The target was a protein of the SRPBCC family, whose members typically fold a curved β-sheet around a long helix. Its site comprised two helical stretches and the loops beside them, offering a mixture of nonpolar side chains, charged groups and exposed backbone.

Target sequence: MEWTGQRYADLPSVAVETYIDAPVDRVWALVSDIRLMAELSAELVAVEWLDGATGPAVGNRFAGHSKHAALGDWQTTSYVVECEPERRFAWAVQDRDNPTATWRFSLRSEGAGTVLEQWVRMGPGRSGLSIAIEQMPEKEQKIVFVRLREFETGMTGNLAAIKARAESRADTVAQSAAEPRNARDLDPTDPAGDH

The starting design was a helical minibinder of 81 residues: MNKLDKLFIEGLKEYYEDLGENLSEEELIEKYEDLKKEYRENGKLPPSSLMRKVVAKMKKEFGLDDSKAIFPTIVNALFTD

Predicted starting complex, target first:
Amino acid sequence: MEWTGQRYADLPSVAVETYIDAPVDRVWALVSDIRLMAELSAELVAVEWLDGATGPAVGNRFAGHSKHAALGDWQTTSYVVECEPERRFAWAVQDRDNPTATWRFSLRSEGAGTVLEQWVRMGPGRSGLSIAIEQMPEKEQKIVFVRLREFETGMTGNLAAIKARAESRADTVAQSAAEPRNARDLDPTDPAGDH
Amino acid sequence: MNKLDKLFIEGLKEYYEDLGENLSEEELIEKYEDLKKEYRENGKLPPSSLMRKVVAKMKKEFGLDDSKAIFPTIVNALFTD
């Protein structure tokens, strides 16, 4: 990832994409099934639709439940903000109107396969990152850059796992959690999760 | 020293007090710098019992409800060189 000097107020974002040798409807079934995110994550132990929802639709909410030996247990709530079957699935974390992050899968057919993109945008809502920036404003650009690099690494791993499952004959599919596995696998014994 | 550093130092003080040690501020700062160095060089997080004390102090100071979800981000930012 190249340094851009972005700040939190710039609503910094990063995207990763991959080509998947599978039809778009198969890739859609994977990325739109939030429960499969827990199968890929070391920290995410459960993902569930809330308020009687049974699947992705704009306005539906889902929760992710995570555990970490050193950092404790935590929960996230996410709001579906885009749902266009075989095209886009996006959610806003913690607060629909002022989220801590927004995540999106975008799909398009290309030949017999699918180009899958995952994208994340930081902020603008108050988060652990914004608290750290408030306390260490001289480090803001570095804090943002390191977090974007962590997102990029995590999304690269997520897309590789989705690609492998979409291209196999297995009936079981996996999708990254609403709070994807924290890209800070800087300690192989302690992958921290935070959105 | 910023508020996050101060809360970490307070957590370290309590952590060592639980072990029967009353460290000076200078000794606590040295311990804190050692923890940051260990993370930067080897990816080693502080002990869980210390982190629970620090997390509790940060929740109180910043009014965070489900703040455990944000502590990897805060810790990484504190320890970024």

Every structure and binding outcome described here came from computation, not from experiment.

In the starting model, binder residues N2, K3 and L4 gathered around target Q135, while binder F62 and L64 covered target I131. The binder's fourth helix ran across the site, with K68 against target W74, I70 and I74 against target G128, and A77 and L78 against target I143 and M136, respectively. Each candidate was made from the working design, the best variant up to that point, and was compared with it.

The double substitution N76F/L78K gave a poorer predicted binder than the start. On the fourth helix, N76 had formed a hydrogen bond with target E150, whereas phenylalanine lay against target K142 and V146. Lysine at position 78 kept the leucine's contact with target M136 but brought a charge to a nonpolar partner. Either change could have been responsible, and neither was kept.

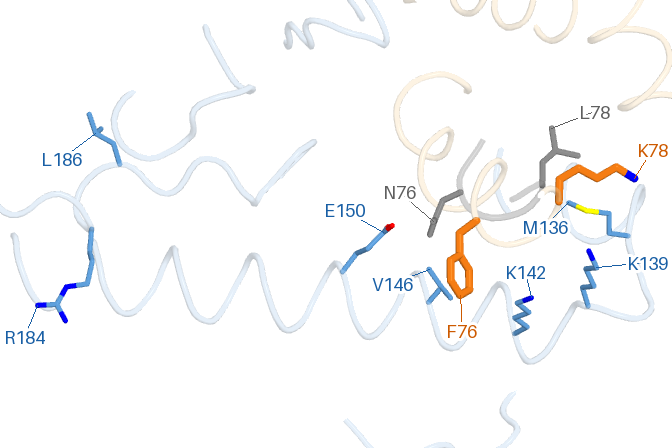
N76F/L78K near target M136, K142, V146 and E150, with old side chains in gray, new ones in orange and target residues in blue. Each close-up shows one of several predicted models, with close polar atoms joined by dashes; the discussion ignores those that don't recur across predictions.

With G43W/T80Y, computed binding went down. Both positions lay in binder loops. Tryptophan reached target P191, where glycine had no steady partner. Tyrosine preserved the backbone hydrogen bond to target K139, and added packing against target I143 and V146 and a hydrogen bond to target E150. The binder also shifted, so the extra contacts may have come at the expense of the overall fit.

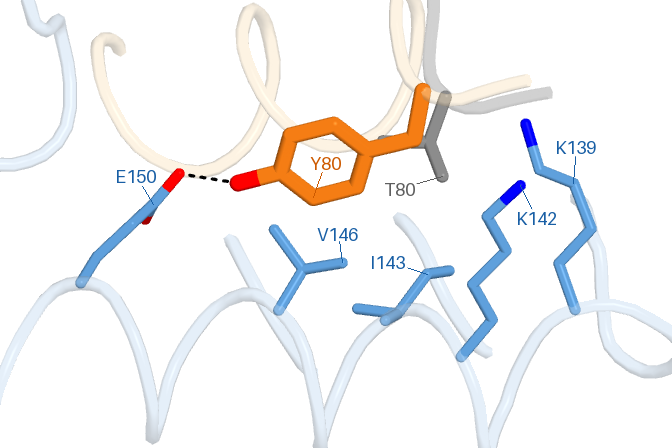
T80Y with target K139, I143, V146 and E150.

Y39I/L64Y was predicted to diminish binding. Position 39, on the second helix, had no lasting contact with the target as either residue. In the loop before the fourth helix, Y64 retained the leucine's contact with target I131 and extended to target G128, which binder I74 no longer covered. The ring may have competed for that surface, although the substitution at position 39 could equally have mattered.

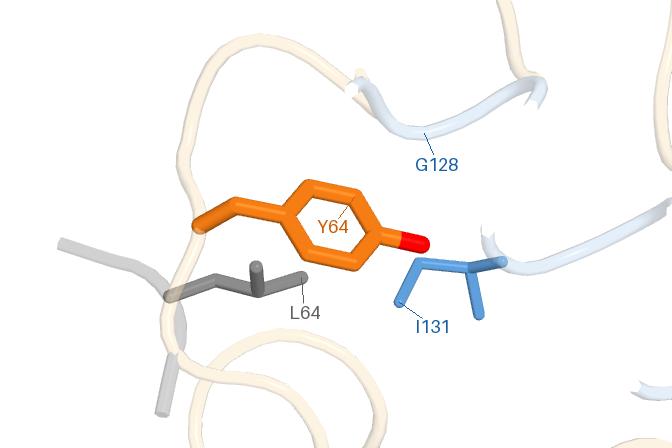
L64Y beside target G128 and I131.

The single substitution I74Y made a far poorer predicted binder. Isoleucine on the fourth helix had rested on target G128, but tyrosine only grazed target G128 and I131, and the binder moved. Because glycine has no side chain, it lets a neighboring helix approach closely, and a long aromatic group probably did not fit that spacing.

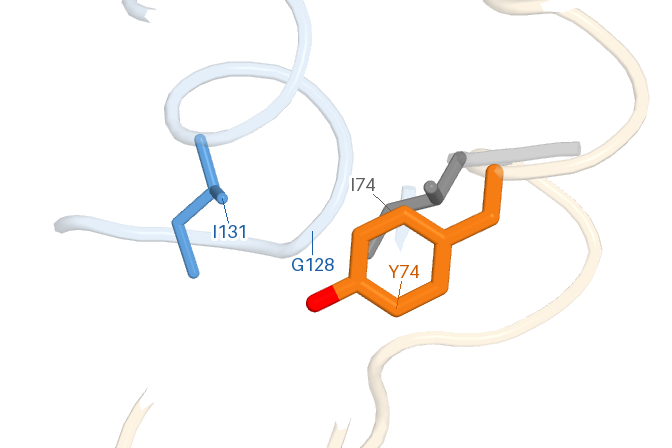
I74Y with target G128 and I131.

Computed binding fell sharply with F62M/T73I. On the third helix, F62 had spanned target I131 and Q135, whereas methionine scarcely reached I131. On the fourth, position 73 exchanged target L129 for G128 and A132 as the binder changed position. Loss of the broad aromatic face and replacement of a small polar side chain were both plausible causes, and this pair could not distinguish them.

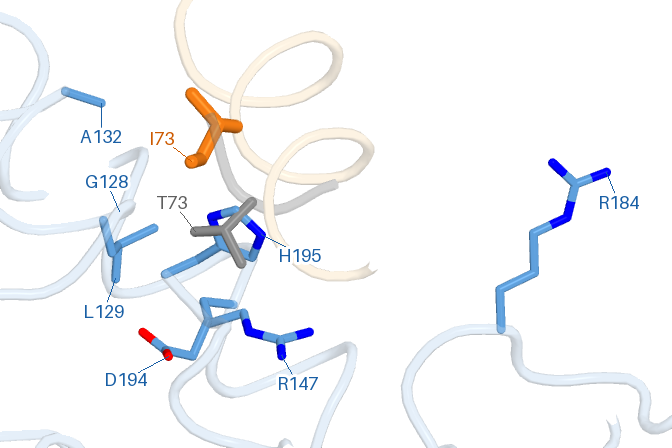
T73I among target G128, L129, A132 and R147.

L4Q was predicted to destabilize the complex severely. Leucine on the first helix had nestled against target A132 and Q135. With glutamine, the binder could not be placed reliably, so no new contacts could be interpreted. The result suggested that a nonpolar side chain was needed here, either to cover the target or to support the binder's own fold.

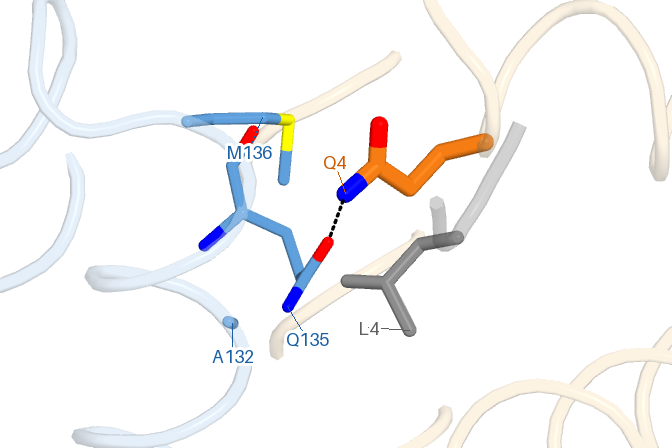
L4Q near target A132, Q135 and M136.

The candidate A69G/N76I lowered computed binding. Binder position 69 only brushed the target before and after, while isoleucine at 76 gave up the hydrogen bond to target E150 for marginal contacts with target V146 and E150. The binder also shifted. The missing bond may have contributed, but so may the glycine, which tends to loosen a helix.

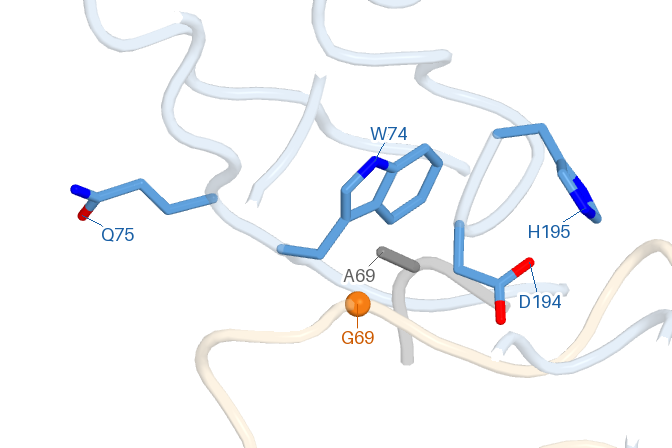
Binder substitution A69G with target W74 and Q75.

Y39A, made alone, yielded a poorer predicted binder. Neither tyrosine nor alanine engaged the target steadily, so direct contacts did not explain the result. Elsewhere, binder D81 lost its backbone hydrogen bond to target K142, and binder M51 met target A70. A structural role for Y39 within the binder would fit both this candidate and the earlier one containing Y39I.

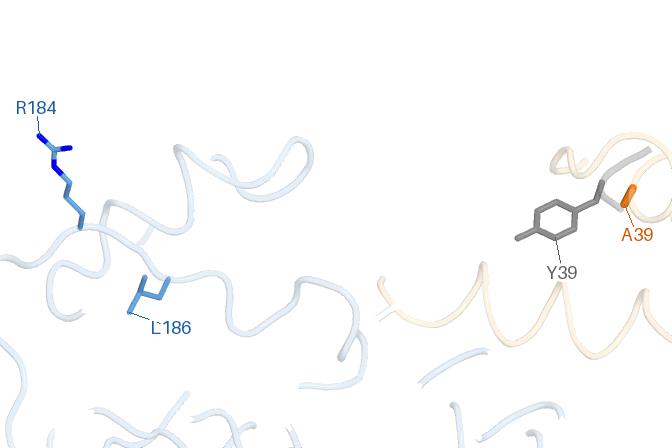
Y39A shown with target R184 and L186.

With K68A/I70N, computed binding went up greatly. On the fourth helix, alanine kept the lysine's contact with target W74 and added target L71. Position 70 left target G128, its asparagine lying against target L129 and hydrogen bonding to target R147. The binder settled into a new position, bringing its R52 onto target L71 and G72. Trimming one or both side chains may have allowed this arrangement, though their contributions were not separated. This candidate replaced the start as the working design.

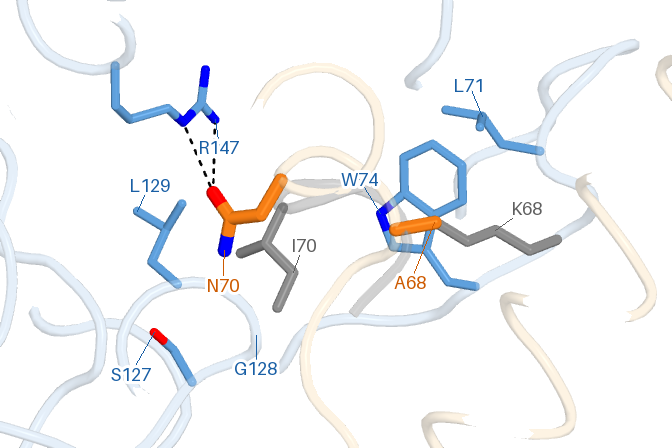
K68A/I70N with target L71, W74, G128, L129 and R147, the old binder overlaid on the new pose.

Against that working design, V55S/A69L was predicted to diminish binding. Serine on the third helix lost the valine's light contact with target L71. Binder L69 formed a backbone hydrogen bond with target G128, but the binder shifted, its D66 lost a bond to that same glycine, and its A68 left target W74. The new bond apparently did not compensate for these disturbances.

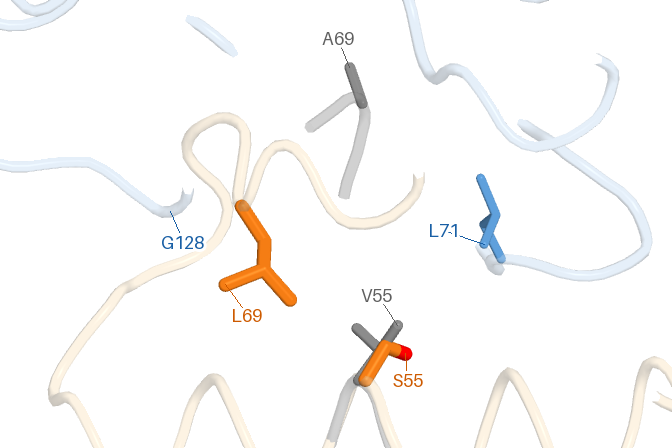
V55S/A69L with target L71 and G128, the old binder overlaid on the new pose.

R52L/F71M left computed binding about level. Leucine on the third helix could not reproduce the arginine's hydrogen bond to the backbone of target A69, but it still covered target L71 and G72. Methionine on the fourth helix touched target L71 more lightly than phenylalanine had. Neither that bond nor the ring seemed essential, and the working design was retained.

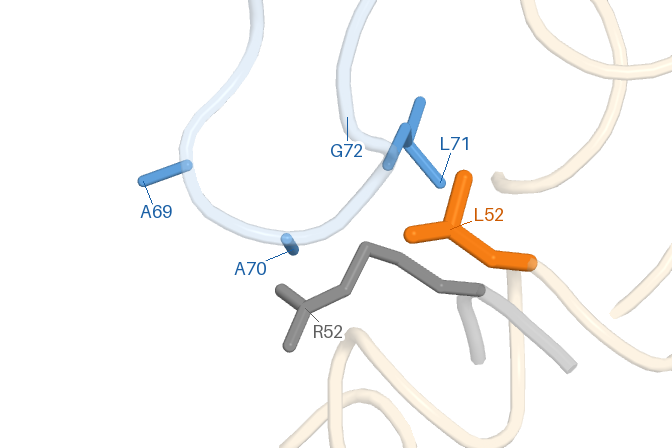
R52L beside target A69, A70, L71 and G72.

M51Q made neither a better nor a poorer predicted binder, and was not adopted. Methionine on the third helix had contacted target A70, while glutamine lay against target L71. Binder R52 took up the contact with target A70, which may explain why the more polar residue was tolerated.

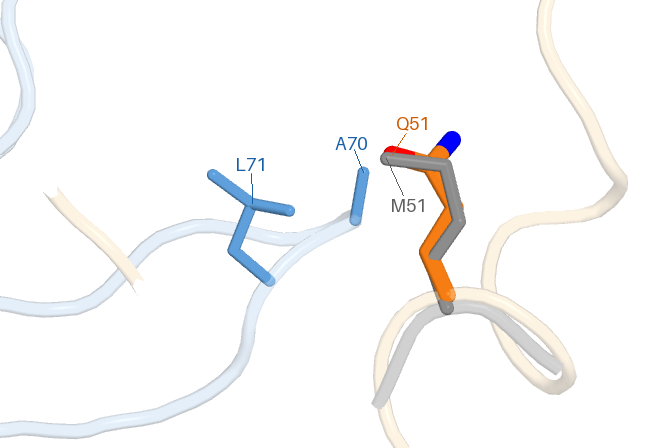
M51Q with target A70 and L71.

The pair F62Y/F71V was predicted to destabilize the complex. Y62 still lay on target I131 but lacked the backbone hydrogen bond that F62 made to target R126 in the working design. Binder V71 maintained contact with target L71. The added hydroxyl might have displaced the backbone at 62, or the β-branched valine might have suited the fourth helix poorly.

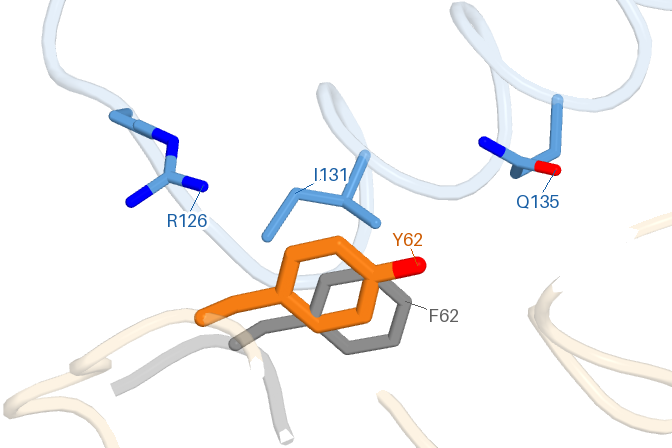
F62Y near target R126, I131 and Q135.

Computed binding was essentially unchanged by N70G. Glycine lost the hydrogen bond to target R147 and only skimmed target L129, while binder D66 and T73 gained contacts with target Q94 and I143, respectively. Asparagine stayed in the working design, but its side chain appeared dispensable. The benefit of K68A/I70N therefore probably owed more to removing the isoleucine, to the substitution at 68, or to both.

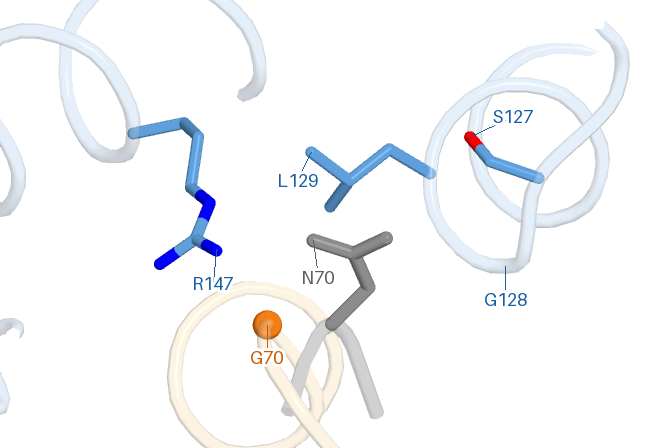
N70G among target S127, G128, L129 and R147.

V55M/A77Y was much less likely to bind, by the model. Position 55 remained in only faint contact with target L71. On the fourth helix, A77 had fitted against target M136 and I143. Tyrosine kept I143 and the backbone bond to target K139, but left M136 for target L129 and V146. Binder L4 and R52 also lost contacts farther away. A large ring in a space suited to a methyl group was a plausible cause, though V55M could have contributed.

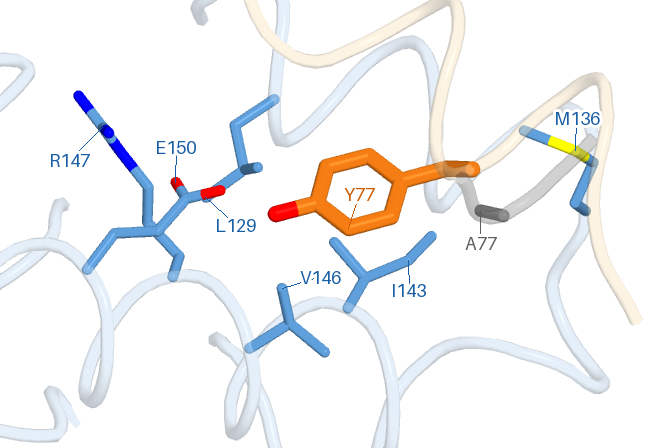
A77Y with target L129, M136, I143 and V146.

D65E/L78M had little effect on predicted binding and was not carried forward. In the binder loop, glutamate lost the aspartate's backbone hydrogen bond to target Q94 and made only glancing contacts. Methionine at 78 covered target M136 as leucine had. Both substitutions conserved side-chain character, one acidic and one nonpolar, which probably accounted for the tolerance.

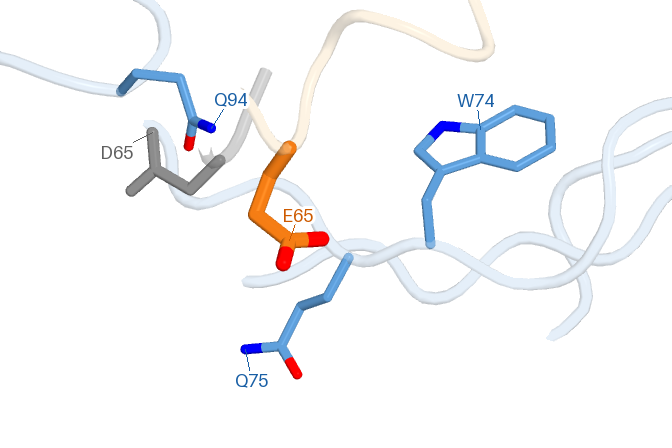
D65E near target W74, Q75 and Q94.

The single substitution S67F gave a better predicted binder. Serine at the start of the fourth helix had touched target W74, whereas phenylalanine lay over target G128 and I131. Exposed glycine backbone next to an isoleucine offered a shallow surface that likely suited a flat ring. Binder I74 lost its contacts with target G128 and A132, while binder R52 gained a backbone hydrogen bond with target A70. S67F joined the working design.

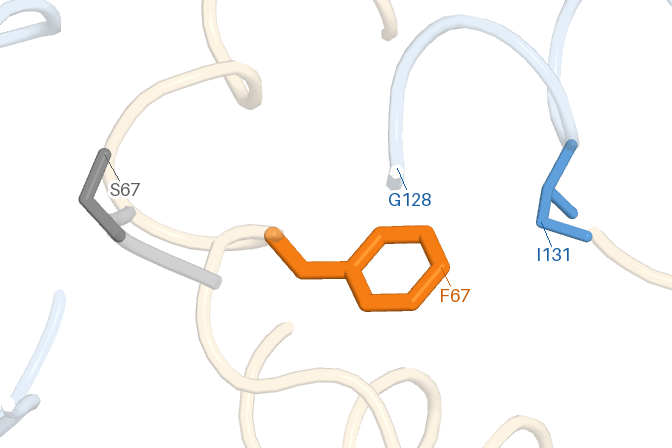
S67F with target G128 and I131, the old binder overlaid on the new pose.

In that background, N70E left the complex about as stable by prediction. Glutamate exchanged the hydrogen bond to target R147 for bonds to the backbone of target G128 and L129. Binder D66, in turn, released target G128 and bonded to target Q94. One carboxylate seemed to have taken over from another with no net gain, and asparagine was kept.

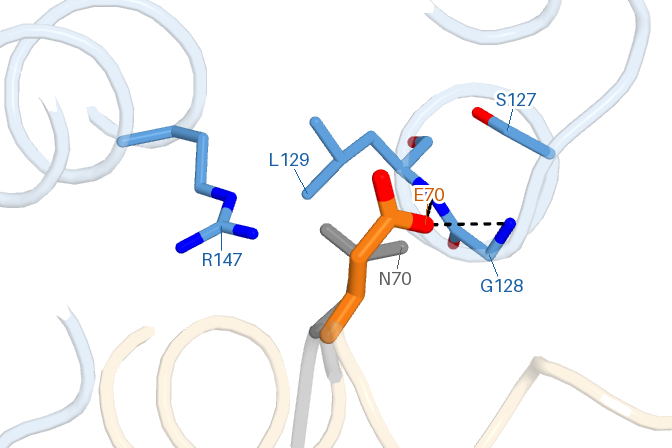
N70E beside target S127, G128, L129 and R147.

The best design overall carried S67F/K68A/I70N and was a far better predicted binder than the start, with a confidently modelled interface. Its sequence was: MNKLDKLFIEGLKEYYEDLGENLSEEELIEKYEDLKKEYRENGKLPPSSLMRKVVAKMKKEFGLDDFAANFPTIVNALFTD

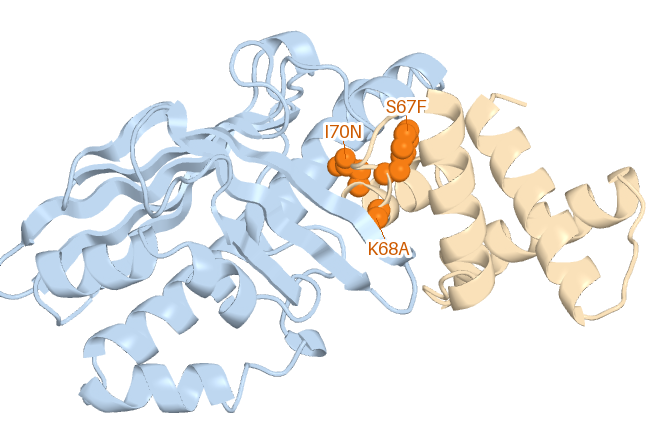
The whole final complex, with the target in pale blue, the binder in pale orange and side chains that differ from the start as orange spheres.

Taken together, the predictions favored nonpolar cover for the target helix bearing G128, I131 and A132, supplied by binder L4, F62, L64 and F67. Single substitutions gave the clearest support to leucine at 4 and phenylalanine at 67. Along the fourth helix, the preferred pattern was compact: alanine at 68 against target W74, threonine at 73 bonded to target E150, and alanine at 77 against target M136 and I143, followed by leucine or methionine at 78. Alongside A68, position 70 accepted asparagine, glycine or glutamate. Arginine or leucine at binder position 52 covered the target loop at L71 and G72, and the binder's tail offered backbone hydrogen bonds to target K139 and K142.

The predictions disfavored glutamine at binder position 4, tyrosine at 74 and truncation of Y39, even though that residue had no steady target contact. Paired substitutions also argued, less directly, against bulk at 77, a charge at 78 and replacement of F62 or N76. Added contacts alone did not ensure higher computed binding: an aromatic ring near target G128 helped from position 67 but hurt from position 74, so the model appeared to reward bulk only where the binder had room to present it.